Engineer: The target is an unannotated protein from an Actinomycetota bacterium, possibly a single domain of it: MNADLVAAAIGGALRADSVIFLTDVDGIYRKWPDKSSIIDEISVEDLKSIENSFTDGMIPKVKAAINAIDSGAFSVRITNGTKLDAVLDALDNRGGTVVVA

The starting antibody Fv, with heavy (HC) and light (LC) chains each numbered sequentially, is: VH: EVQLQESGPSLVKPSQTLSLTCSVTGDSVTYHTWSWIRKFPGNKLEYMGYIYLSGSTNYHPSLKSRISITRDTSKNQYYLQLNSVTTEDTATYYCARRGGEYWGQGTSVTVSS VL: DIVLTQSPATLSVTPGDSVSLSCRASQSVGGYLHWYQQKSHESPRLLIKYASTLMSGIPSRFSGSGSGTDFTLSINSVETEDFGMYFCQQTKNKPKTFGGGTKLEIK

Backbone model:
């Protein structure tokens, strides 16, 4: 099991309608490593429609976000679990990429 | 720095098509979801629709029959086309990046004979 | 469509007053309610996202609270640059909708 997914699954079980995924990147990059390509916010509908355009390390993060929404979450935030400020920001609904149902 | 700038005509005659351009700098139009919003006289805001990263669109139901949002990735621009305008379409039109943090300065459009 | 009703329509105050602006949703929007400021001849500026998250660069005198259907934007000690229009927006349900706005004006 991916360690990123295990941490997020525990967080998701504690929140009724939102999930935080702690990963090794600052968010979902449209084009790695261009920081301007980090997606601020995206609907799950749009993310599904471009799912096959992602490569490498983004693929598992995209799939995990889609699965969380399909399993009942209204929103999923993807952020960098190795950075304390990013984790604290995520708990305050800031930073990373937000996928919305 | 992300910057958005609307351009297009300030006066359009009824029954014609309103066409606006949003020019994006400091970002790629293919990296985000982009929207059009308008503000009517009297300060009412309406979310008109958006273009997804995929290039597909979502439109406000009241506009669906006459709105089109498209993009040109080579020019880093996206566009609004609103057909069959009436005086009720008089508004300030804004382009914006989804998430709400980045807006253009707005362009005022009057629909009048 | 989810209707957002903002009150009061106009709020006349003196700089230094503390004020609260109300936004009520016609059905629950959870925490997916956001606040914008728009001054004359400017584009809207996002102040608060997700009911209570203050955006970077926004003064700490602004705060937001509420969930579900009833939301409040508070300004502690209004400054002269705060006068203008304030709009709430919901993003829980499509179409995304805005409230009718509250005009904050100098008394």
């Amino acid at each position: 099991m991916n360690a990123d997914l295990v941490a997020a699954a525990i967080g998701g079980a504690l929140r009724a309608d939102s999930v935080i995924f702690l990963t090794d990147v600052d968010g979902i990059y449209r084009k790695w490593p261009d920081k301007s390509s980090i997606i601020d916010e995206i609907s799950v509908e749009d993310l599904k429609s471009i799912e096959n355009s992602f490569t490498d390390g983004m693929i598992p993060k995209v799939k995990a976000a889609i699965n969380a929404i399909d399993s009942g979450a209204f929103s999923v935030r993807i952020t960098n679990g190795t950075k304390l400020d990013a984790v604290l920001d995520a708990l305050d609904n800031r930073g990373g990429t937000v996928v919305v149902a | 720095e992300v910057q958005l700038q609307e351009s297009g005509p300030s006066l359009v005659k009824p029954s014609q098509t309103l066409s606006l351009t949003c020019s994006v700098t400091g970002d790629s139009v293919t990296y985000h979801t982009w929207s059009w919003i308008r503000k009517f006289p009297g300060n009412k805001l309406e979310y008109m629709g958006y273009i997804y990263l995929s290039g597909s669109t979502n439109y406000h139901p009241s506009l669906k029959s006459r709105i089109s949002i498209t993009r040109d990735t080579s020019k880093n621009q996206y566009y609004l086309q609103l057909n069959s305008v009436t005086t009720e379409d008089t508004a300030t039109y804004y382009c914006a990046r989804r998430g709400g943090e980045y807006w253009g300065q707005g362009t005022s459009v009057t629909v009048s004979s | 469509d989810i209707v957002l009703t903002q009150s009061p329509a106009t709020l006349s105050v003196t700089p230094g007053d503390s004020v609260s602006l109300s936004c009520r949703a016609s059905q629950s929007v959870g925490g997916y309610l956001h606040w914008y400021q728009q001054k004359s001849h400017e584009s809207p500026r996002l102040l608060i996202k997700y009911a209570s998250t203050l955006m970077s660069g926004i003064p700490s005198r602004f705060s937001g609270s509420g969930s579900g259907t009833d939301f409040t934007l508070s300004i502690n000690s209004v400054e002269t640059e705060d006068f203008g229009m304030y709009f709430c927006q919901q993003t829980k349900n499509k179409p995304k909708t805005f409230g009718g706005g509250t005009k904050l004006e100098i008394k």

Analyst: Every structure and outcome here is a computed prediction, with no lab measurement behind it.

Engineer: What's the predicted binding outcome of the first trial, HC Y50H and Y52N with LC L54R?

Analyst: An improvement, so this becomes the parent sequence. In CDR-H2, N52 still lies against target D46 but gives up the tyrosine's hydrogen bond to E45. Neither residue at HC 50 makes steady contact, and LC 54 keeps its backbone hydrogen bond to target R94. HC T33 and S54 lose bonds to target D46 and S49, so the contacts don't explain the gain.

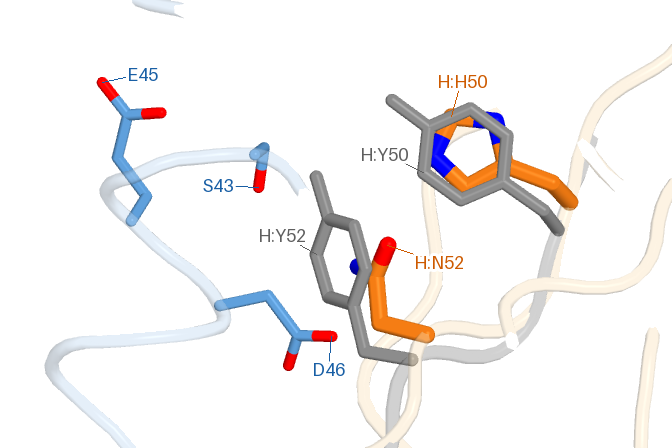
HC Y52N and Y50H near target S43, E45 and D46, with old side chains gray, new ones orange and target residues blue. Each close-up shows one of several predicted models, with close polar atoms joined by dashes; the discussion ignores those that don't recur across predictions.

Engineer: How's modelled binding affected by HC S54I and R98V with LC K92N?

Analyst: Very negatively. Isoleucine touches target I50 but has no hydroxyl, and serine's hydrogen bonding to D46 is gone. Valine in CDR-H3 loses the salt bridge to target E41, and LC N92 leaves target F74. Stripping polar partners from acidic residues probably hurts, though the mutations can't be judged separately.

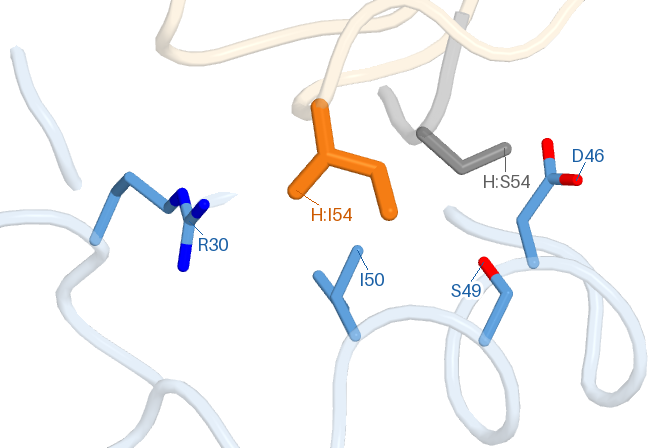
HC S54I with target R30, D46, S49 and I50.

Engineer: Is HC G99S predicted to be favourable or unfavourable for binding?

Analyst: Strongly unfavourable. This CDR-H3 glycine only grazes target E41, and serine finds no lasting partner. HC R98 gains a salt bridge to target D40, but HC S54 loses its hold on D46. The added side chain may disturb how the loops sit.

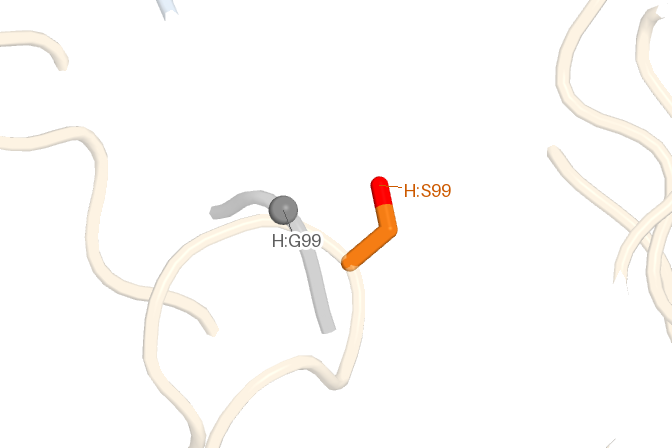
HC G99S, with the old binder laid onto the new pose and no target residue close enough to draw.

Engineer: Relative to the parent sequence, would HC R98Y be expected to raise or lower binding?

Analyst: Lower it, most likely. Tyrosine still rests against target E41, but a neutral ring can't form arginine's salt bridge. That is the likely cost, and a regained bond between HC S54 and target S49 doesn't cover it.

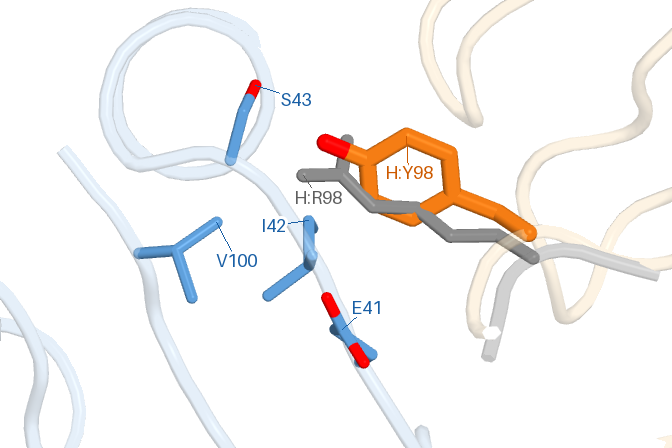
HC R98Y with target E41, I42, S43 and V100.

Engineer: Is predicted binding enhanced by HC G99V?

Analyst: No, greatly diminished. Like glycine, valine only brushes target E41, but the antibody settles differently, and the backbones of HC L53 and S54 lose their hydrogen bonds to target D46. A branched, nonpolar side chain may be awkward in this loop beside acidic residues.

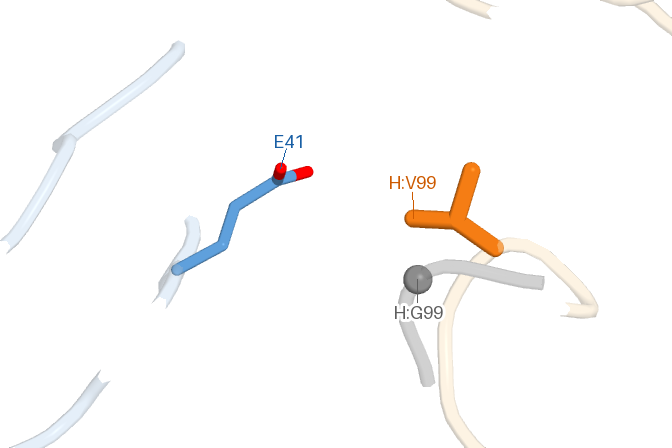
HC G99V near target E41, with the old binder laid onto the new pose.

Engineer: What's the computed outcome of HC N52Y?

Analyst: A large reduction. Asparagine sits against target D46, while the tyrosine variant can't be placed reliably, leaving no contacts to interpret. This restores the starting residue, so the smaller asparagine seems important, at least alongside HC H50 and LC R54.

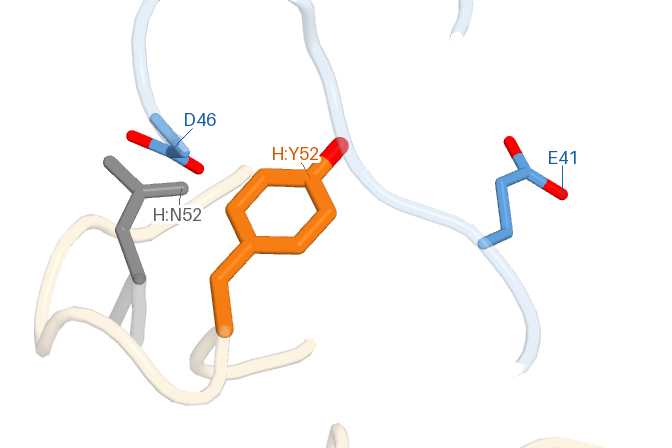
HC N52Y with target E41 and D46.

Engineer: How's predicted binding affected by LC Y32W and Y50Q?

Analyst: Negatively. In CDR-L1, tryptophan covers target F74, S75 and V100, but lacks tyrosine's hydrogen bond to S75. In CDR-L2, glutamine only skims target R77 and N93, where the ring rested on N93. Either loss could be responsible.

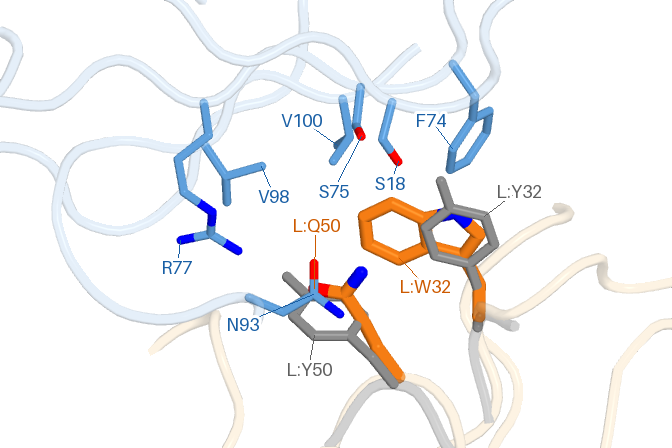
LC Y32W and Y50Q with target F74, S75, R77, N93 and V100.

Engineer: Does LC T53S look favourable or unfavourable in the predictions?

Analyst: Neither; it looks neutral, and threonine stays. Serine keeps this CDR-L2 position's hydrogen bond to the backbone of target D92, and trades packing against N93 and R94 for a hydrogen bond to N93. The hydroxyl seems to matter more than the methyl.

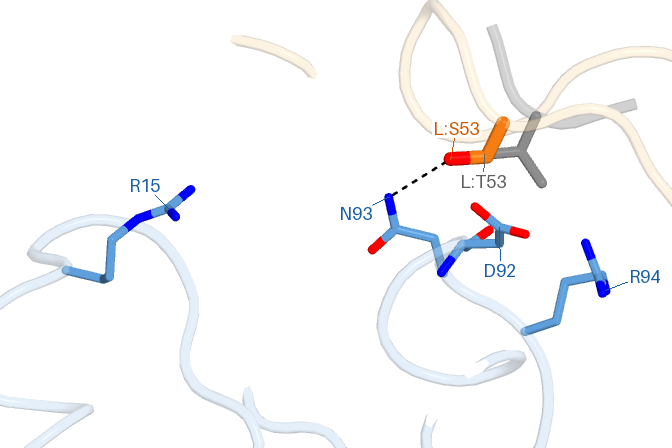
LC T53S with target R15, D92, N93 and R94.

Engineer: Would HC Y31D be expected to raise or lower binding?

Analyst: Lower it, most likely. This CDR-H1 tyrosine spreads across target R30, K31, S36 and S37. Aspartate forms a salt bridge with R30 but reaches none of the others, and HC S54 loses a bond to target D46. Broad coverage appears to be worth more here than the charge pair.

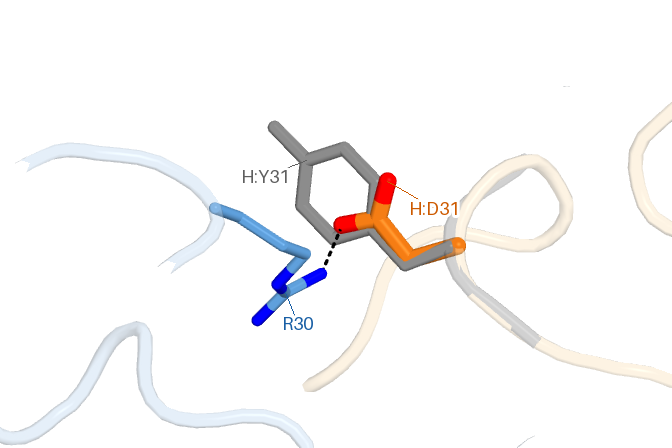
HC Y31D beside target R30, with the old binder laid onto the new pose.

Engineer: Is modelled binding enhanced by HC R98K with LC T53L?

Analyst: No, sharply diminished. Lysine keeps the charge but pairs with target D46 instead of E41, and the antibody sits differently. Leucine touches target N93 but has no hydroxyl for the D92 backbone. Both lose their original polar partner, and I can't divide the blame.

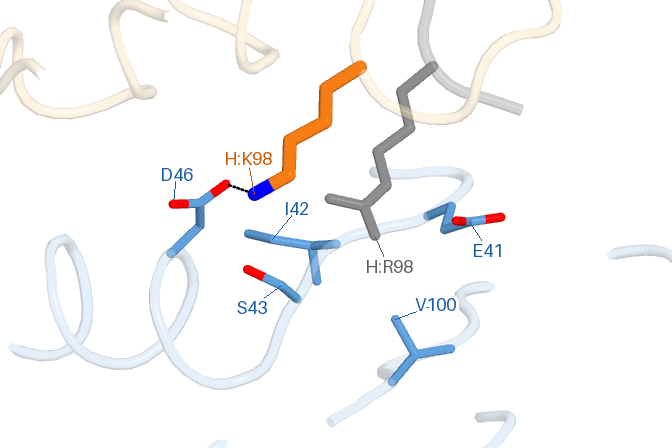
HC R98K with target E41, I42, S43 and D46.

Engineer: What's the predicted outcome of HC H32R with R98Y?

Analyst: An improvement, and both enter the parent sequence. In CDR-H1, histidine lies against target I39, whereas the longer arginine donates hydrogen bonds to the backbone of target S36 and I38. Y98 again touches E41 without a salt bridge. Since R98Y alone does worse on the same parent, the gain points to H32R, at least in this pairing.

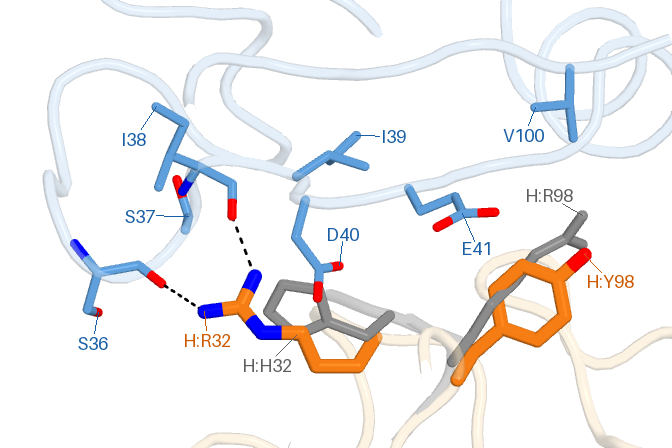
HC H32R and R98Y with target S36, I38, I39 and E41.

Engineer: How's computed binding affected by LC Y32Q?

Analyst: It isn't, really, so tyrosine stays. Glutamine keeps contact with target F74 but drops R15 and S75, including the hydrogen bond. That bond seems dispensable, which hints that the earlier Y32W and Y50Q result owes more to tryptophan's bulk or to losing LC Y50.

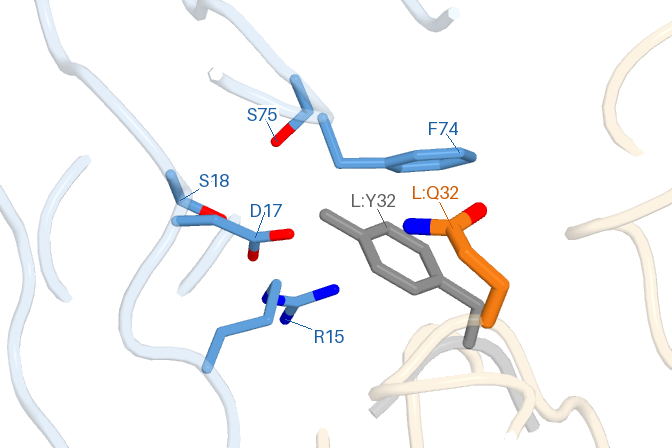
LC Y32Q with target R15, D17, F74 and S75.

Engineer: Is HC G99N predicted to be favourable or unfavourable?

Analyst: Favourable, and it joins the parent sequence. Where glycine only grazes target E41, asparagine nestles against D40 and hydrogen bonds to it. LC Y32 also gains contact with target D17. So this position can take a side chain, and the amide may reach a partner that serine and valine miss, although those trials use a parent without HC R32 and Y98.

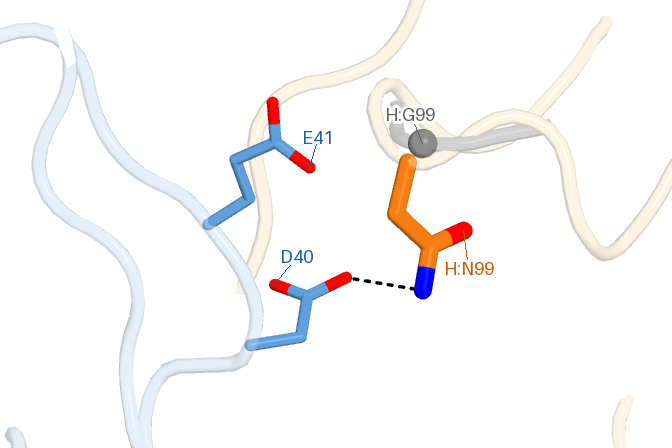
HC G99N with target D40 and E41.

Engineer: Would HC T33Y and S54R with LC M55W be expected to raise or lower binding?

Analyst: Lower it, most likely by a lot. In the parent, HC T33 lightly touches target E41 and D46, HC S54 hydrogen bonds to D46, and LC M55 skims R94. The variant has no dependable placement. All three replacements are larger, so crowding is plausible, but there are no contacts to confirm it.

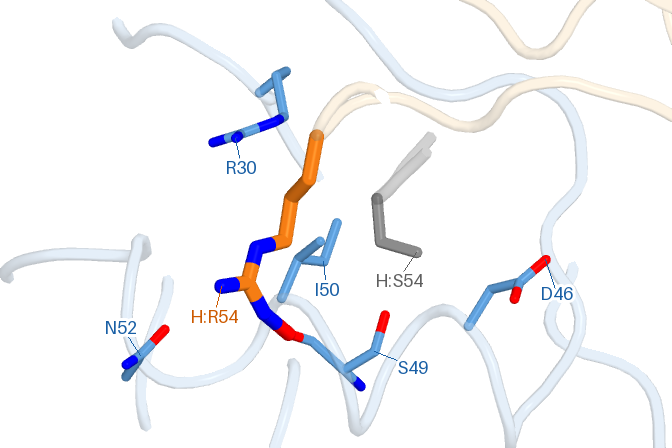
HC S54R with target R30, D46, S49 and I50.

Engineer: Is predicted binding enhanced by HC T33R with LC K49Y?

Analyst: No, greatly diminished, and again the complex is too uncertain to read. Tyrosine removes the framework lysine's salt bridge to target E41, which has already lost its pairing with HC 98. Arginine might suit nearby E41 and D46 in charge yet be too large for threonine's place in CDR-H1. Either could be the cause.

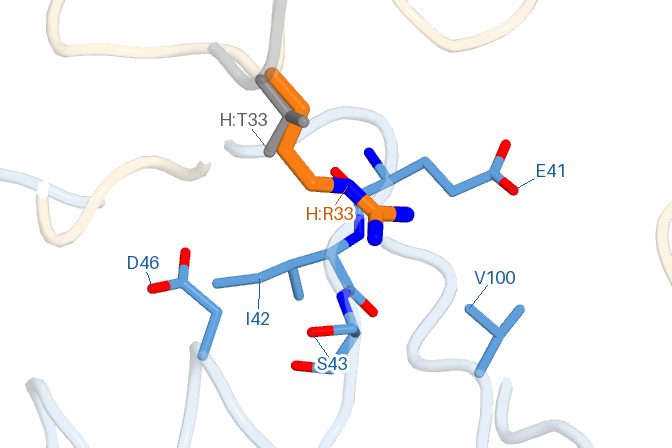
HC T33R near target E41, I42 and D46, with the variant laid onto the earlier design's pose.

Engineer: What's the modelled outcome of HC R32S with Y98S?

Analyst: A large reduction. Neither serine keeps a steady contact, so the bonds to the backbone of target S36 and I38 go, as does the packing against E41. HC N99 also lets go of target D40, while HC E101 comes close to that like charge. Serine is probably too short for these roles, though the mutations aren't separated.

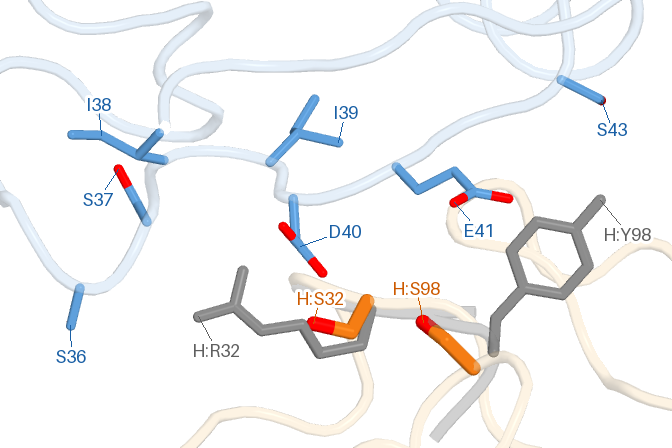
HC R32S and Y98S with target S36, I38, D40 and E41.

Engineer: Which design comes out best overall?

Analyst: The one carrying HC H32R, Y50H, Y52N, R98Y and G99N with LC L54R. It is predicted to bind far better than the start, with a confidently modelled interface: VH: EVQLQESGPSLVKPSQTLSLTCSVTGDSVTYRTWSWIRKFPGNKLEYMGHINLSGSTNYHPSLKSRISITRDTSKNQYYLQLNSVTTEDTATYYCARYNGEYWGQGTSVTVSS VL: DIVLTQSPATLSVTPGDSVSLSCRASQSVGGYLHWYQQKSHESPRLLIKYASTRMSGIPSRFSGSGSGTDFTLSINSVETEDFGMYFCQQTKNKPKTFGGGTKLEIK

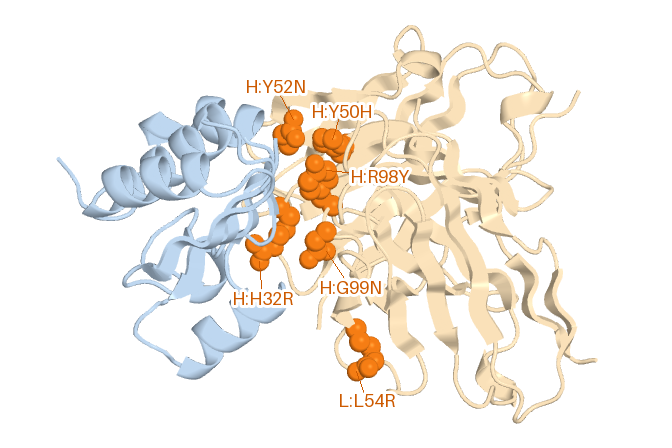
The final complex, with the target pale blue, the binder pale orange and side chains that differ from the start as orange spheres.

Engineer: What does this target want from a binder?

Analyst: The predictions favor hydrogen bond donors and positive charges placed precisely around its acidic residues. Target D40 takes HC R97 and N99. E41 takes LC K49 and a large side chain at HC 98, where tyrosine serves when accompanied by HC R32. D46 is met by compact HC N52 and S54 and the CDR-H2 backbone, with HC L53 against target I39 and I42.

In CDR-H1, they favor a broad ring at 31 over target R30, K31, S36 and S37, and arginine at 32 to reach the backbone of S36 and I38. On the LC, they favor a hydroxyl at 53 for the target D92 backbone, with Y50 against N93 and K92 against F74. LC 32 accepts tyrosine or glutamine.

They disfavor aspartate at HC 31, a return to tyrosine at HC 52, and serine or valine at HC 99. Bulky residues at HC 33 or 54, very short ones at HC 32 and 98, and loss of LC K49 also look risky, though that evidence comes only from combined mutations.